The target was the bacterial large ribosomal subunit protein bL9.

Target sequence: MEVILRQAVEKLGNPGDVVTVSNGYARNFLLPRGVAFEATEGNKKRIAQEKARLEAAESERRQTASEFAKVLEEVSITFAARVGEEGKLFGSVTAADIAQQLEAQGHKVERRQIDLHEPIKALGVYRVPIKLHADVKPEIKVWVIKQ

Starting minibinder: RLMVRLVLLMEKLSRKIGLKKEFEEMFLKWIKGGEEKYEEIFKELMKKVRKKVKSEEAKELLKQSEETFKMLMEEIRRRQ

Structure prediction before any mutation:
Amino acid sequence: MEVILRQAVEKLGNPGDVVTVSNGYARNFLLPRGVAFEATEGNKKRIAQEKARLEAAESERRQTASEFAKVLEEVSITFAARVGEEGKLFGSVTAADIAQQLEAQGHKVERRQIDLHEPIKALGVYRVPIKLHADVKPEIKVWVIKQ
Amino acid sequence: RLMVRLVLLMEKLSRKIGLKKEFEEMFLKWIKGGEEKYEEIFKELMKKVRKKVKSEEAKELLKQSEETFKMLMEEIRRRQ
Repeated sequence: MEVILRQAVEKLGNPGDVVTVSNGYARNFLLPRGVAFEATEGNKKRIAQEKARLEAAESERRQTASEFAKVLEEVSITFAARVGEEGKLFGSVTAADIAQQLEAQGHKVERRQIDLHEPIKALGVYRVPIKLHADVKPEIKVWVIKQ
Repeated sequence: RLMVRLVLLMEKLSRKIGLKKEFEEMFLKWIKGGEEKYEEIFKELMKKVRKKVKSEEAKELLKQSEETFKMLMEEIRRRQ
């Protein structure tokens, strides 16, 4: 069965793509949840008319992310922390801590955008990626220094 | 307080004169080498910094950084 995607579906496609799927998958999951439409000629014409608008909106989001990335590349934040043996922190610096400091500097960045695999537990200088868009991941500099 | 102030001053200075990586390397050497190595490592960086400082803003940042470092070393010596 051919369906037209309304939203990105991992390993299947992007909004506006016409894809062939099993009838069961379409009838029991994609169509009832509004994730896709049946690929009728009427639906194909509607999505073709929307495609240019959708592509323009995506391009604008990428451009906005790229401009914000230039700002973030110059951003540096500093955490003063208590340390025990060999420069290990008593606590840690988390993605939430970084998000809070970015907000305090006037940068709207959500915790989920901060690519920190594990909390920072030692003194140092760290480059932390911020996901603004799929292709736009600027790094900020994080200093963790002794209090 | 003095180390935080020094890091802030030196980061601003190093950005202005294009020595960001050298300052980061100095800080990492300080963490590994401890307070005994602070002065030797700072002096090494300052040789490179003085060659590149030209603007009045950079000169003022350099002056403040050196004063802050001196106070930091005096504080460390007092505690020993």

All structures and binding effects described here were predicted by computation, and none was measured.

## Variant 1: E11D

E11D shortened a glutamate on the binder's first helix that lay against target S76 and W143, hydrogen-bonded to both, and formed a salt bridge with K141. The predicted effect on binding was strongly beneficial, and this variant became the incumbent, the best design so far.

D11 kept the S76 bond, the salt bridge and the packing against W143, though not the W143 hydrogen bond. Binder L8 now met target T78, and binder R15 reached target E74 and the E73 backbone. Binder K21 escaped the like charge of target R127, while binder E24 lost contact with W143. The shorter acid may have let the helix settle closer.

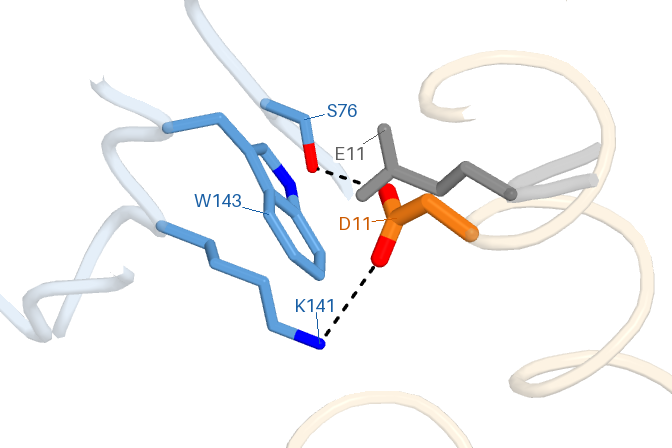
E11D beside target S76, K141 and W143, with the old side chain gray, the new one orange and target residues blue. Each close-up shows one of several predicted models, with close polar atoms joined by dashes; a bond that most other predictions lack is treated as absent in the text.

## Variant 2: V4I and K37M

V4I enlarged a first-helix valine resting on target T78 and I145, while K37M replaced a third-helix lysine with no lasting target contact. Together they were predicted to make the design bind worse, and neither was kept. I4 touched the same two residues and M37 stayed off the interface, so the contacts did not explain the loss.

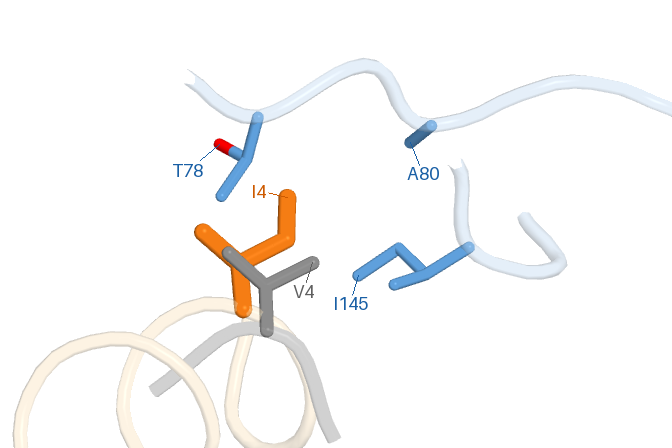
V4I with target T78, A80 and I145.

## Variant 3: L8E

L8E put an acid in place of the first-helix leucine lying against target T78. By prediction, this left the binder holding about as tightly, and the incumbent stayed. E8 only grazed T78, binder V7 lost target I145, and binder E24 regained target W143. The leucine's packing apparently contributed little.

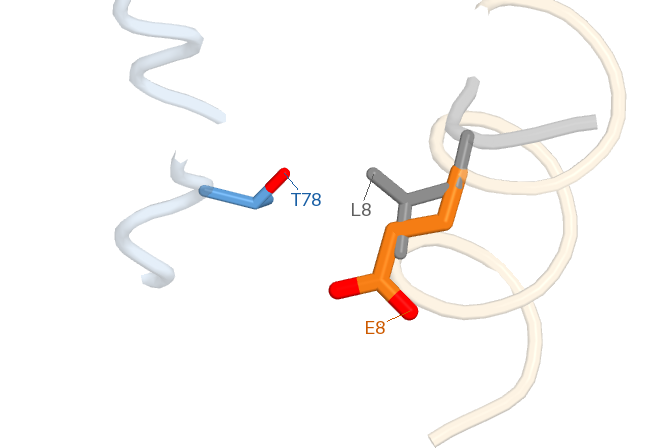
L8E beside target T78.

## Variant 4: F27L

F27L removed a second-helix aromatic ring that sat against target G124, W143 and I145. The variant was predicted to bind far less tightly than the incumbent and was dropped. It could not be placed reliably on the target. Leucine is hydrophobic too, but probably lacked the reach and flat face to cover this patch.

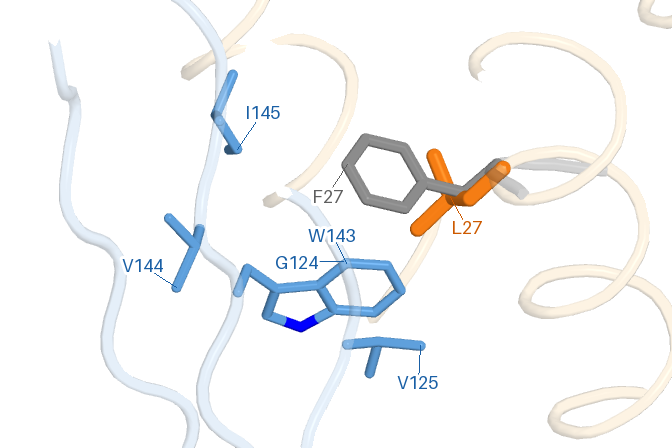
F27L laid onto the incumbent's pose, near target G124, W143 and I145.

## Variant 5: D11T and L28A

D11T removed the acid engaging target S76, K141 and W143, and L28A trimmed a second-helix leucine that brushed target G124. Predicted binding deteriorated sharply against the incumbent, which stood. No dependable bound arrangement emerged. Losing the salt bridge was a plausible cause, although the two changes could not be separated.

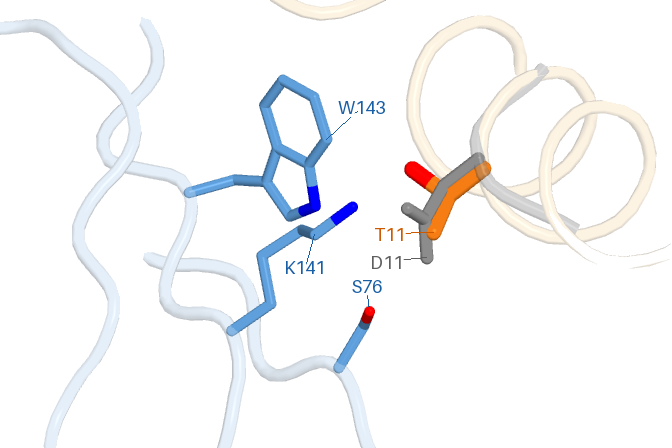
D11T overlaid on the incumbent's pose, with target S76, K141 and W143.

## Variant 6: L8Q and F23N

L8Q and F23N put amides where binder L8 met target T78 and where F23, on the binder's second helix, met target W143. The computed effect was inconsequential, and the pair was not adopted.

Both new side chains barely reached their partners. Binder R15 lost a hydrogen bond to target S76, while binder E24 gained contact with W143. The ring at 23 seemed more dispensable than the one at 27.

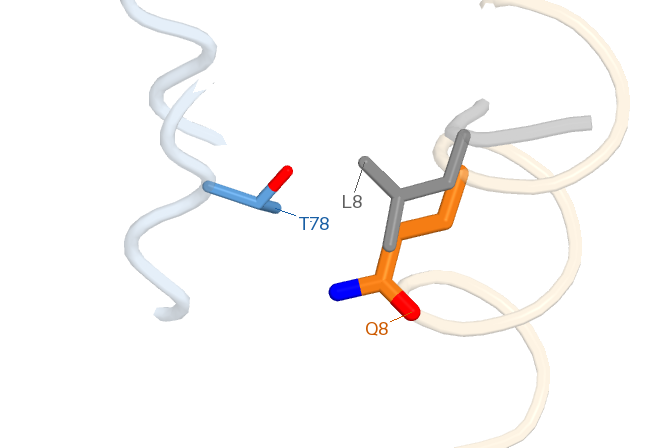
L8Q beside target T78.

## Variant 7: L8T and D11M

L8T shortened the side chain against target T78, and D11M made the partner of target S76, K141 and W143 nonpolar. These changes were predicted to make binding much worse and were discarded. The binder's placement was too uncertain to read contacts. Methionine cannot form aspartate's salt bridge, which again cast suspicion on position 11 without clearing L8T.

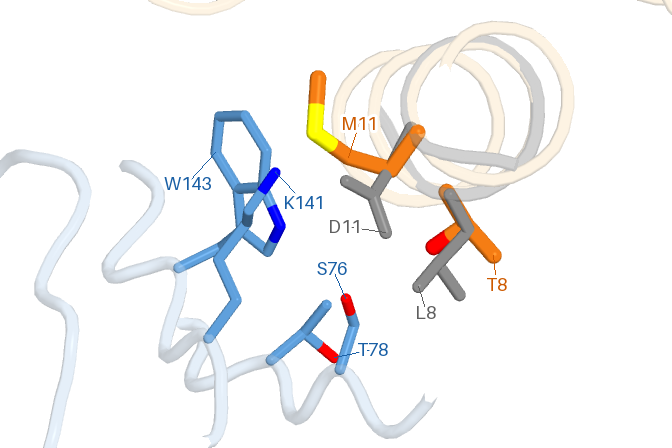
D11M and L8T laid onto the incumbent's pose, with target S76, T78, K141 and W143.

## Variant 8: V7L and I31Y

V7L enlarged a first-helix residue tucked against target W143 and I145, and I31Y enlarged a second-helix residue touching target L123. In the prediction, they left the binder far more loosely held, so the incumbent remained. There was no trustworthy model of the complex. Either larger side chain might have crowded a snug hydrophobic contact.

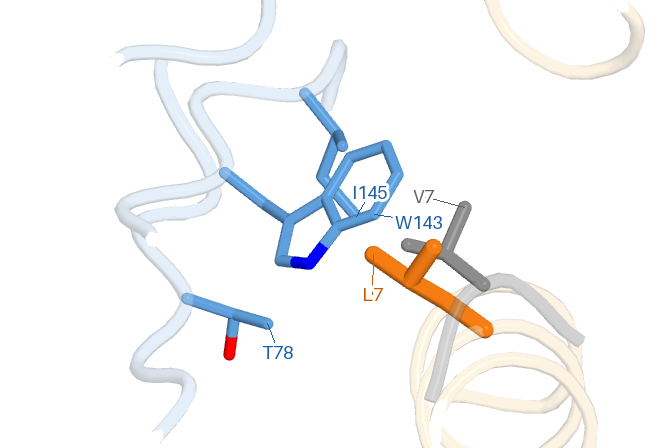
V7L with target T78, W143 and I145.

## Variant 9: F27D

F27D exchanged the ring covering target G124, W143 and I145 for a small acid. This variant was expected to bind much less tightly than the incumbent and was set aside. It found no convincing position on the target. Aspartate presumably gave up the ring's packing while bringing a charge that is costly to bury.

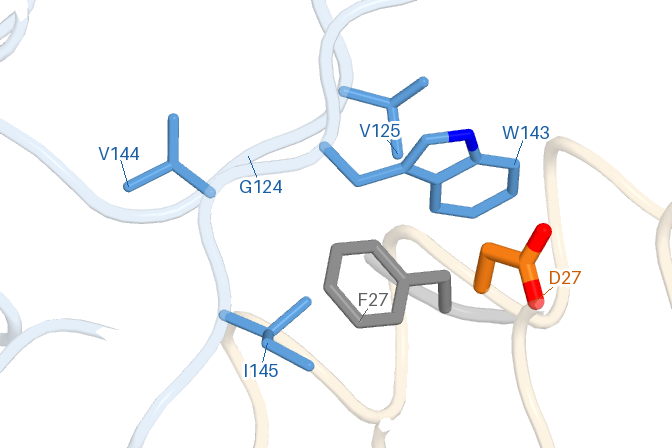
F27D near target G124, W143 and I145.

## Variant 10: F27W

F27W placed a larger aromatic where the phenylalanine met target G124, W143 and I145. Computed binding fell far below that of the incumbent, which kept F27.

W27 still touched W143 and I145 but traded G124 for target V125, and binder V7 lost its contact with I145. Aromatic character alone seemed insufficient, perhaps because the bulkier indole disturbed neighbouring packing.

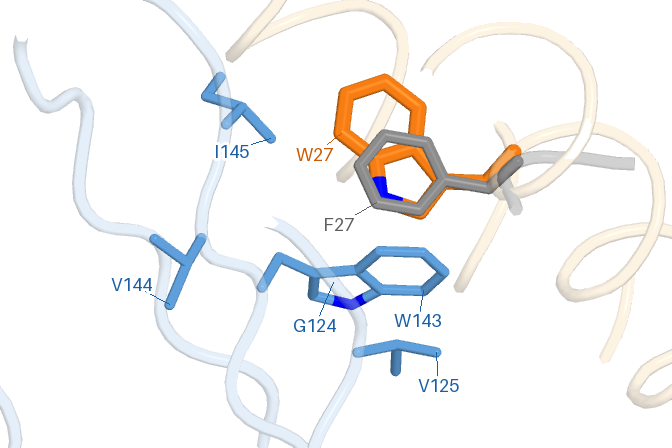
F27W among target G124, V125, W143 and I145.

## Variant 11: L8E and K20T

L8E again replaced the leucine on target T78, now with K20T at a second-helix lysine that skimmed target K141. The predicted verdict was beneficial, and both changes entered the incumbent.

E8 and T20 made only glancing contacts with those residues, but binder D11 gained a hydrogen bond to target W143, and binder E24 settled against the same ring. Since L8E alone had been neutral, the gain pointed to K20T or the combination. Removing a positive charge near K141 may have helped the binder's acids engage.

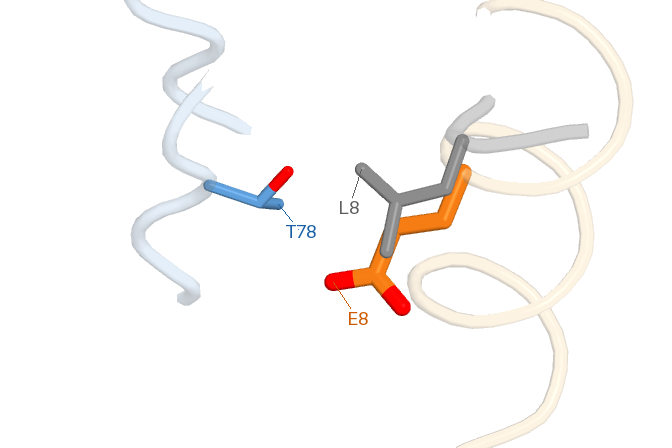
L8E next to target T78.

## Variant 12: D11Y and E24D

D11Y replaced the acid bonded to target S76, W143 and K141. E24D shortened a second-helix glutamate that lay across target V125 and W143 and formed salt bridges with R127 and K141. The pair was predicted to make the design bind far worse and was not kept.

Y11 touched all three former partners without hydrogen bonds or a salt bridge, and D24 retained only the K141 bridge. Binder R15 also lost its S76 bond. Both changes thinned the polar network, so either could have been costly.

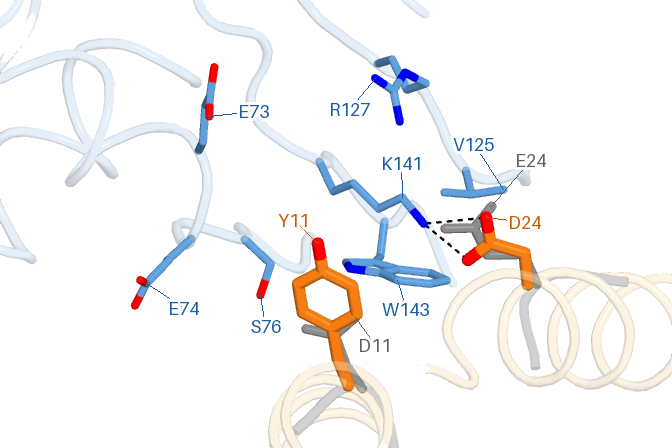
D11Y and E24D with target S76, V125, R127, K141 and W143.

## Variant 13: E24V

E24V removed the acid that spanned target R127 and K141 and leaned on V125 and W143. As modelled, this left the binder attached much less tightly, and E24 stayed.

V24 made neither salt bridge and scarcely reached V125 or W143. The hydrogen bonds from binder D11 to target W143 and from binder R15 to target S76 also disappeared. The position appeared to need glutamate's charge and reach.

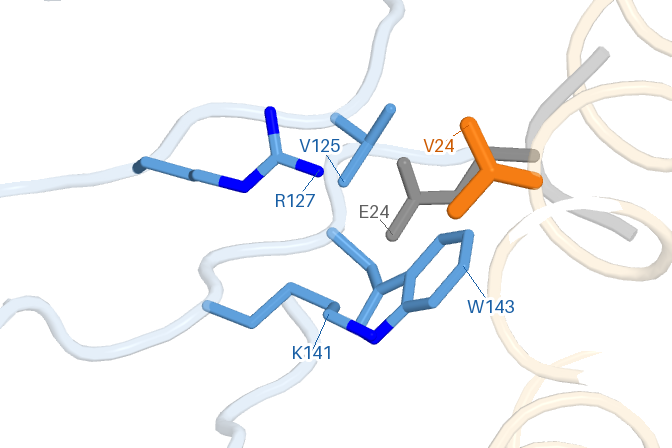
E24V with target V125, R127, K141 and W143.

## Variant 14: V4I and F23Y

V4I extended the valine on target T78 and I145, while F23Y added a hydroxyl to a ring against target W143. The variant was predicted to bind less tightly than the incumbent and was dropped.

I4 additionally reached target A80, and Y23 stayed on W143. However, binder D11 lost its W143 hydrogen bond, E24 its W143 packing, and R15 its bond to target S76. Extra bulk at either site may have shifted the helices.

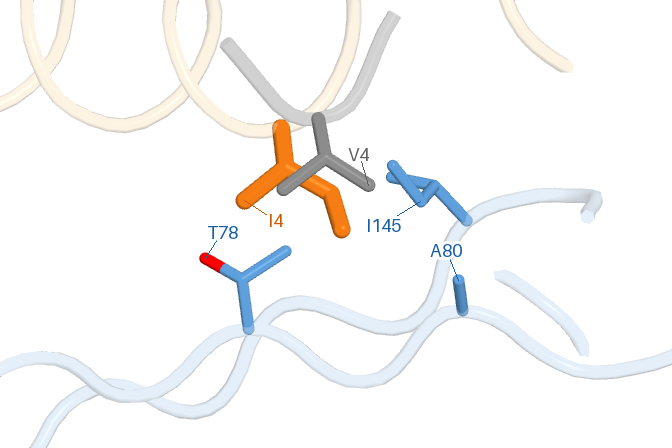
V4I beside target T78, A80 and I145.

## Variant 15: V4N

V4N swapped the valine contacting target T78 and I145 for a small amide. Predicted binding held about steady against the incumbent, which was retained. N4 kept I145 but let go of T78, suggesting that this position did not require a hydrophobic side chain.

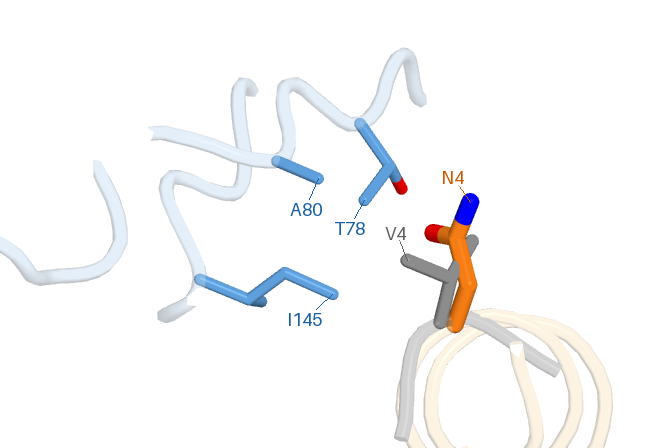
V4N with target T78, A80 and I145.

## Variant 16: F23K and I31T

F23K put a positive charge in place of a ring on target W143, and I31T made the residue on target L123 smaller and more polar. The computed effect was severely detrimental, and both were discarded. No reliable binding geometry was obtained. Lysine might have been repelled by target K141 and R127, or threonine might have weakened the L123 contact.

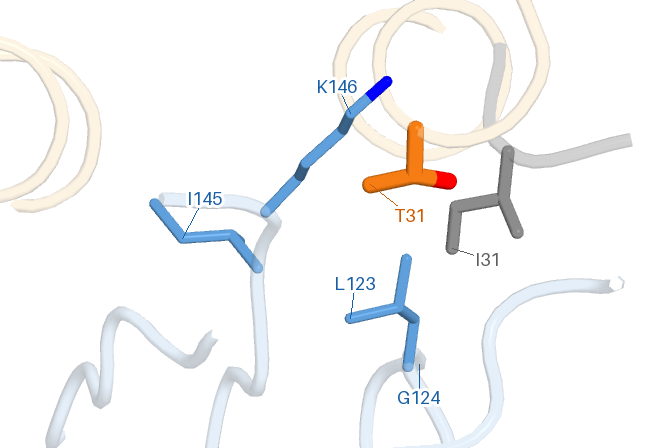
I31T near target L123, G124, I145 and K146.

## Variant 17: V4Q and F27Y

V4Q introduced a longer amide where valine touched target T78 and I145, and F27Y added a hydroxyl to the ring on target G124, W143 and I145. They were predicted to make the design bind better, and both were carried forward.

Each preserved the old packing and added a hydrogen bond, Q4 to target T78 and Y27 to the backbone of target V144. Either bond, or both, could have supplied the gain.

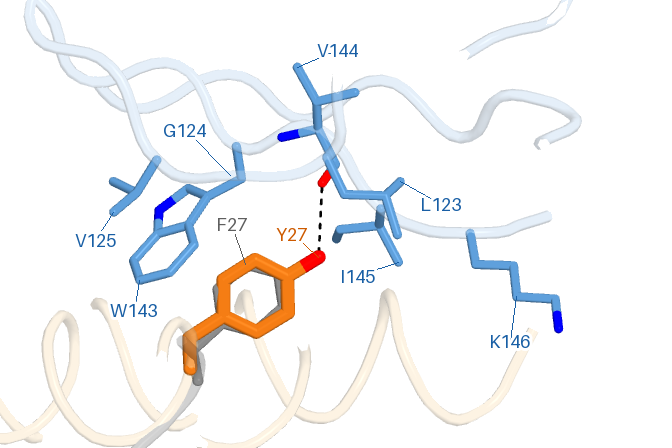
F27Y with target G124, W143, V144 and I145.

## Variant 18: Q4I

Q4I replaced the glutamine that hydrogen-bonded to target T78 and rested against it and I145. The prediction left binding about as tight as before, and Q4 stayed.

I4 touched target A80 instead, and binder E24 gained packing against target K141. The T78 bond thus looked dispensable, indirectly favoring Y27 as the source of the preceding gain. Isoleucine was also tolerated here, a caution against blaming it alone for the earlier paired losses.

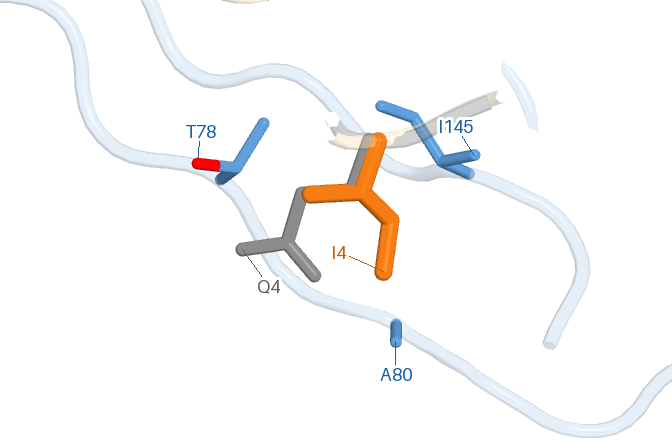
Q4I with target T78, A80 and I145.

## Variant 19: T20Q

T20Q lengthened the neutral residue at the fringe of target K141. The variant was predicted to bind about as tightly as the incumbent and was not adopted. Q20 remained just as peripheral, while binder M3 lost contact with target I145. Either uncharged polar side chain seemed acceptable here.

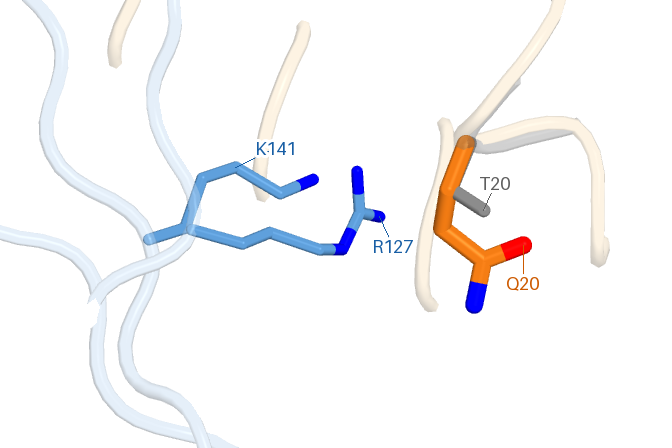
T20Q near target R127 and K141.

## What the predictions favored

The best design was variant 17, carrying V4Q, L8E, E11D, K20T and F27Y. It was predicted to bind far better than the start, with a confidently modelled interface.

Final sequence: RLMQRLVELMDKLSRKIGLTKEFEEMYLKWIKGGEEKYEEIFKELMKKVRKKVKSEEAKELLKQSEETFKMLMEEIRRRQ

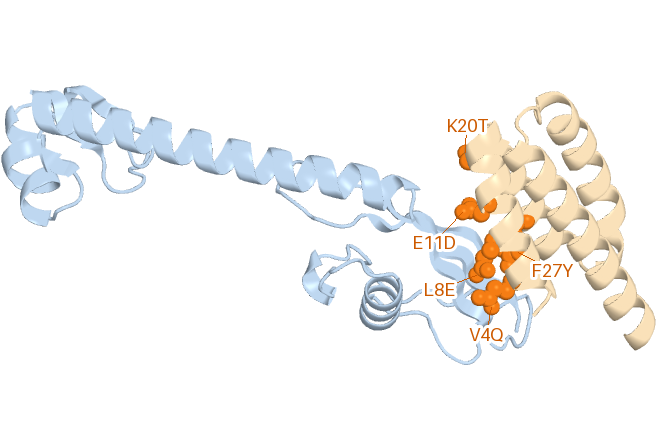
The final complex, with the target pale blue, the binder pale orange and side chains that differ from the start as orange spheres.

The predictions favored two binder helices laid over the target's strands around W143 and I145. Binder position 27 needed a ring of phenylalanine or tyrosine size, with tyrosine also reaching the target's V144 backbone. Leucine, aspartate and tryptophan all fared far worse there.

Beside that ring, the models preferred two acids of different lengths: a short aspartate at binder 11 for target S76, K141 and W143, and a longer glutamate at binder 24 to bridge target R127 and K141. Every variant that removed either charge was predicted to bind far more weakly. Binder R15 extended this polar network along target E73 to S76.

Binder V7 and I31 supplied hydrophobic contacts that seemed safest left alone, though both were changed only in pairs. Binder positions 4 and 8 accepted polar side chains, and an uncharged residue appeared preferable to lysine at 20. Position 23 tolerated asparagine in one pairing, whereas pairs containing tyrosine or lysine lost ground. Above all, the predictions argued against neutralizing either acid, or replacing the six-membered ring at 27 with something smaller or substantially bulkier.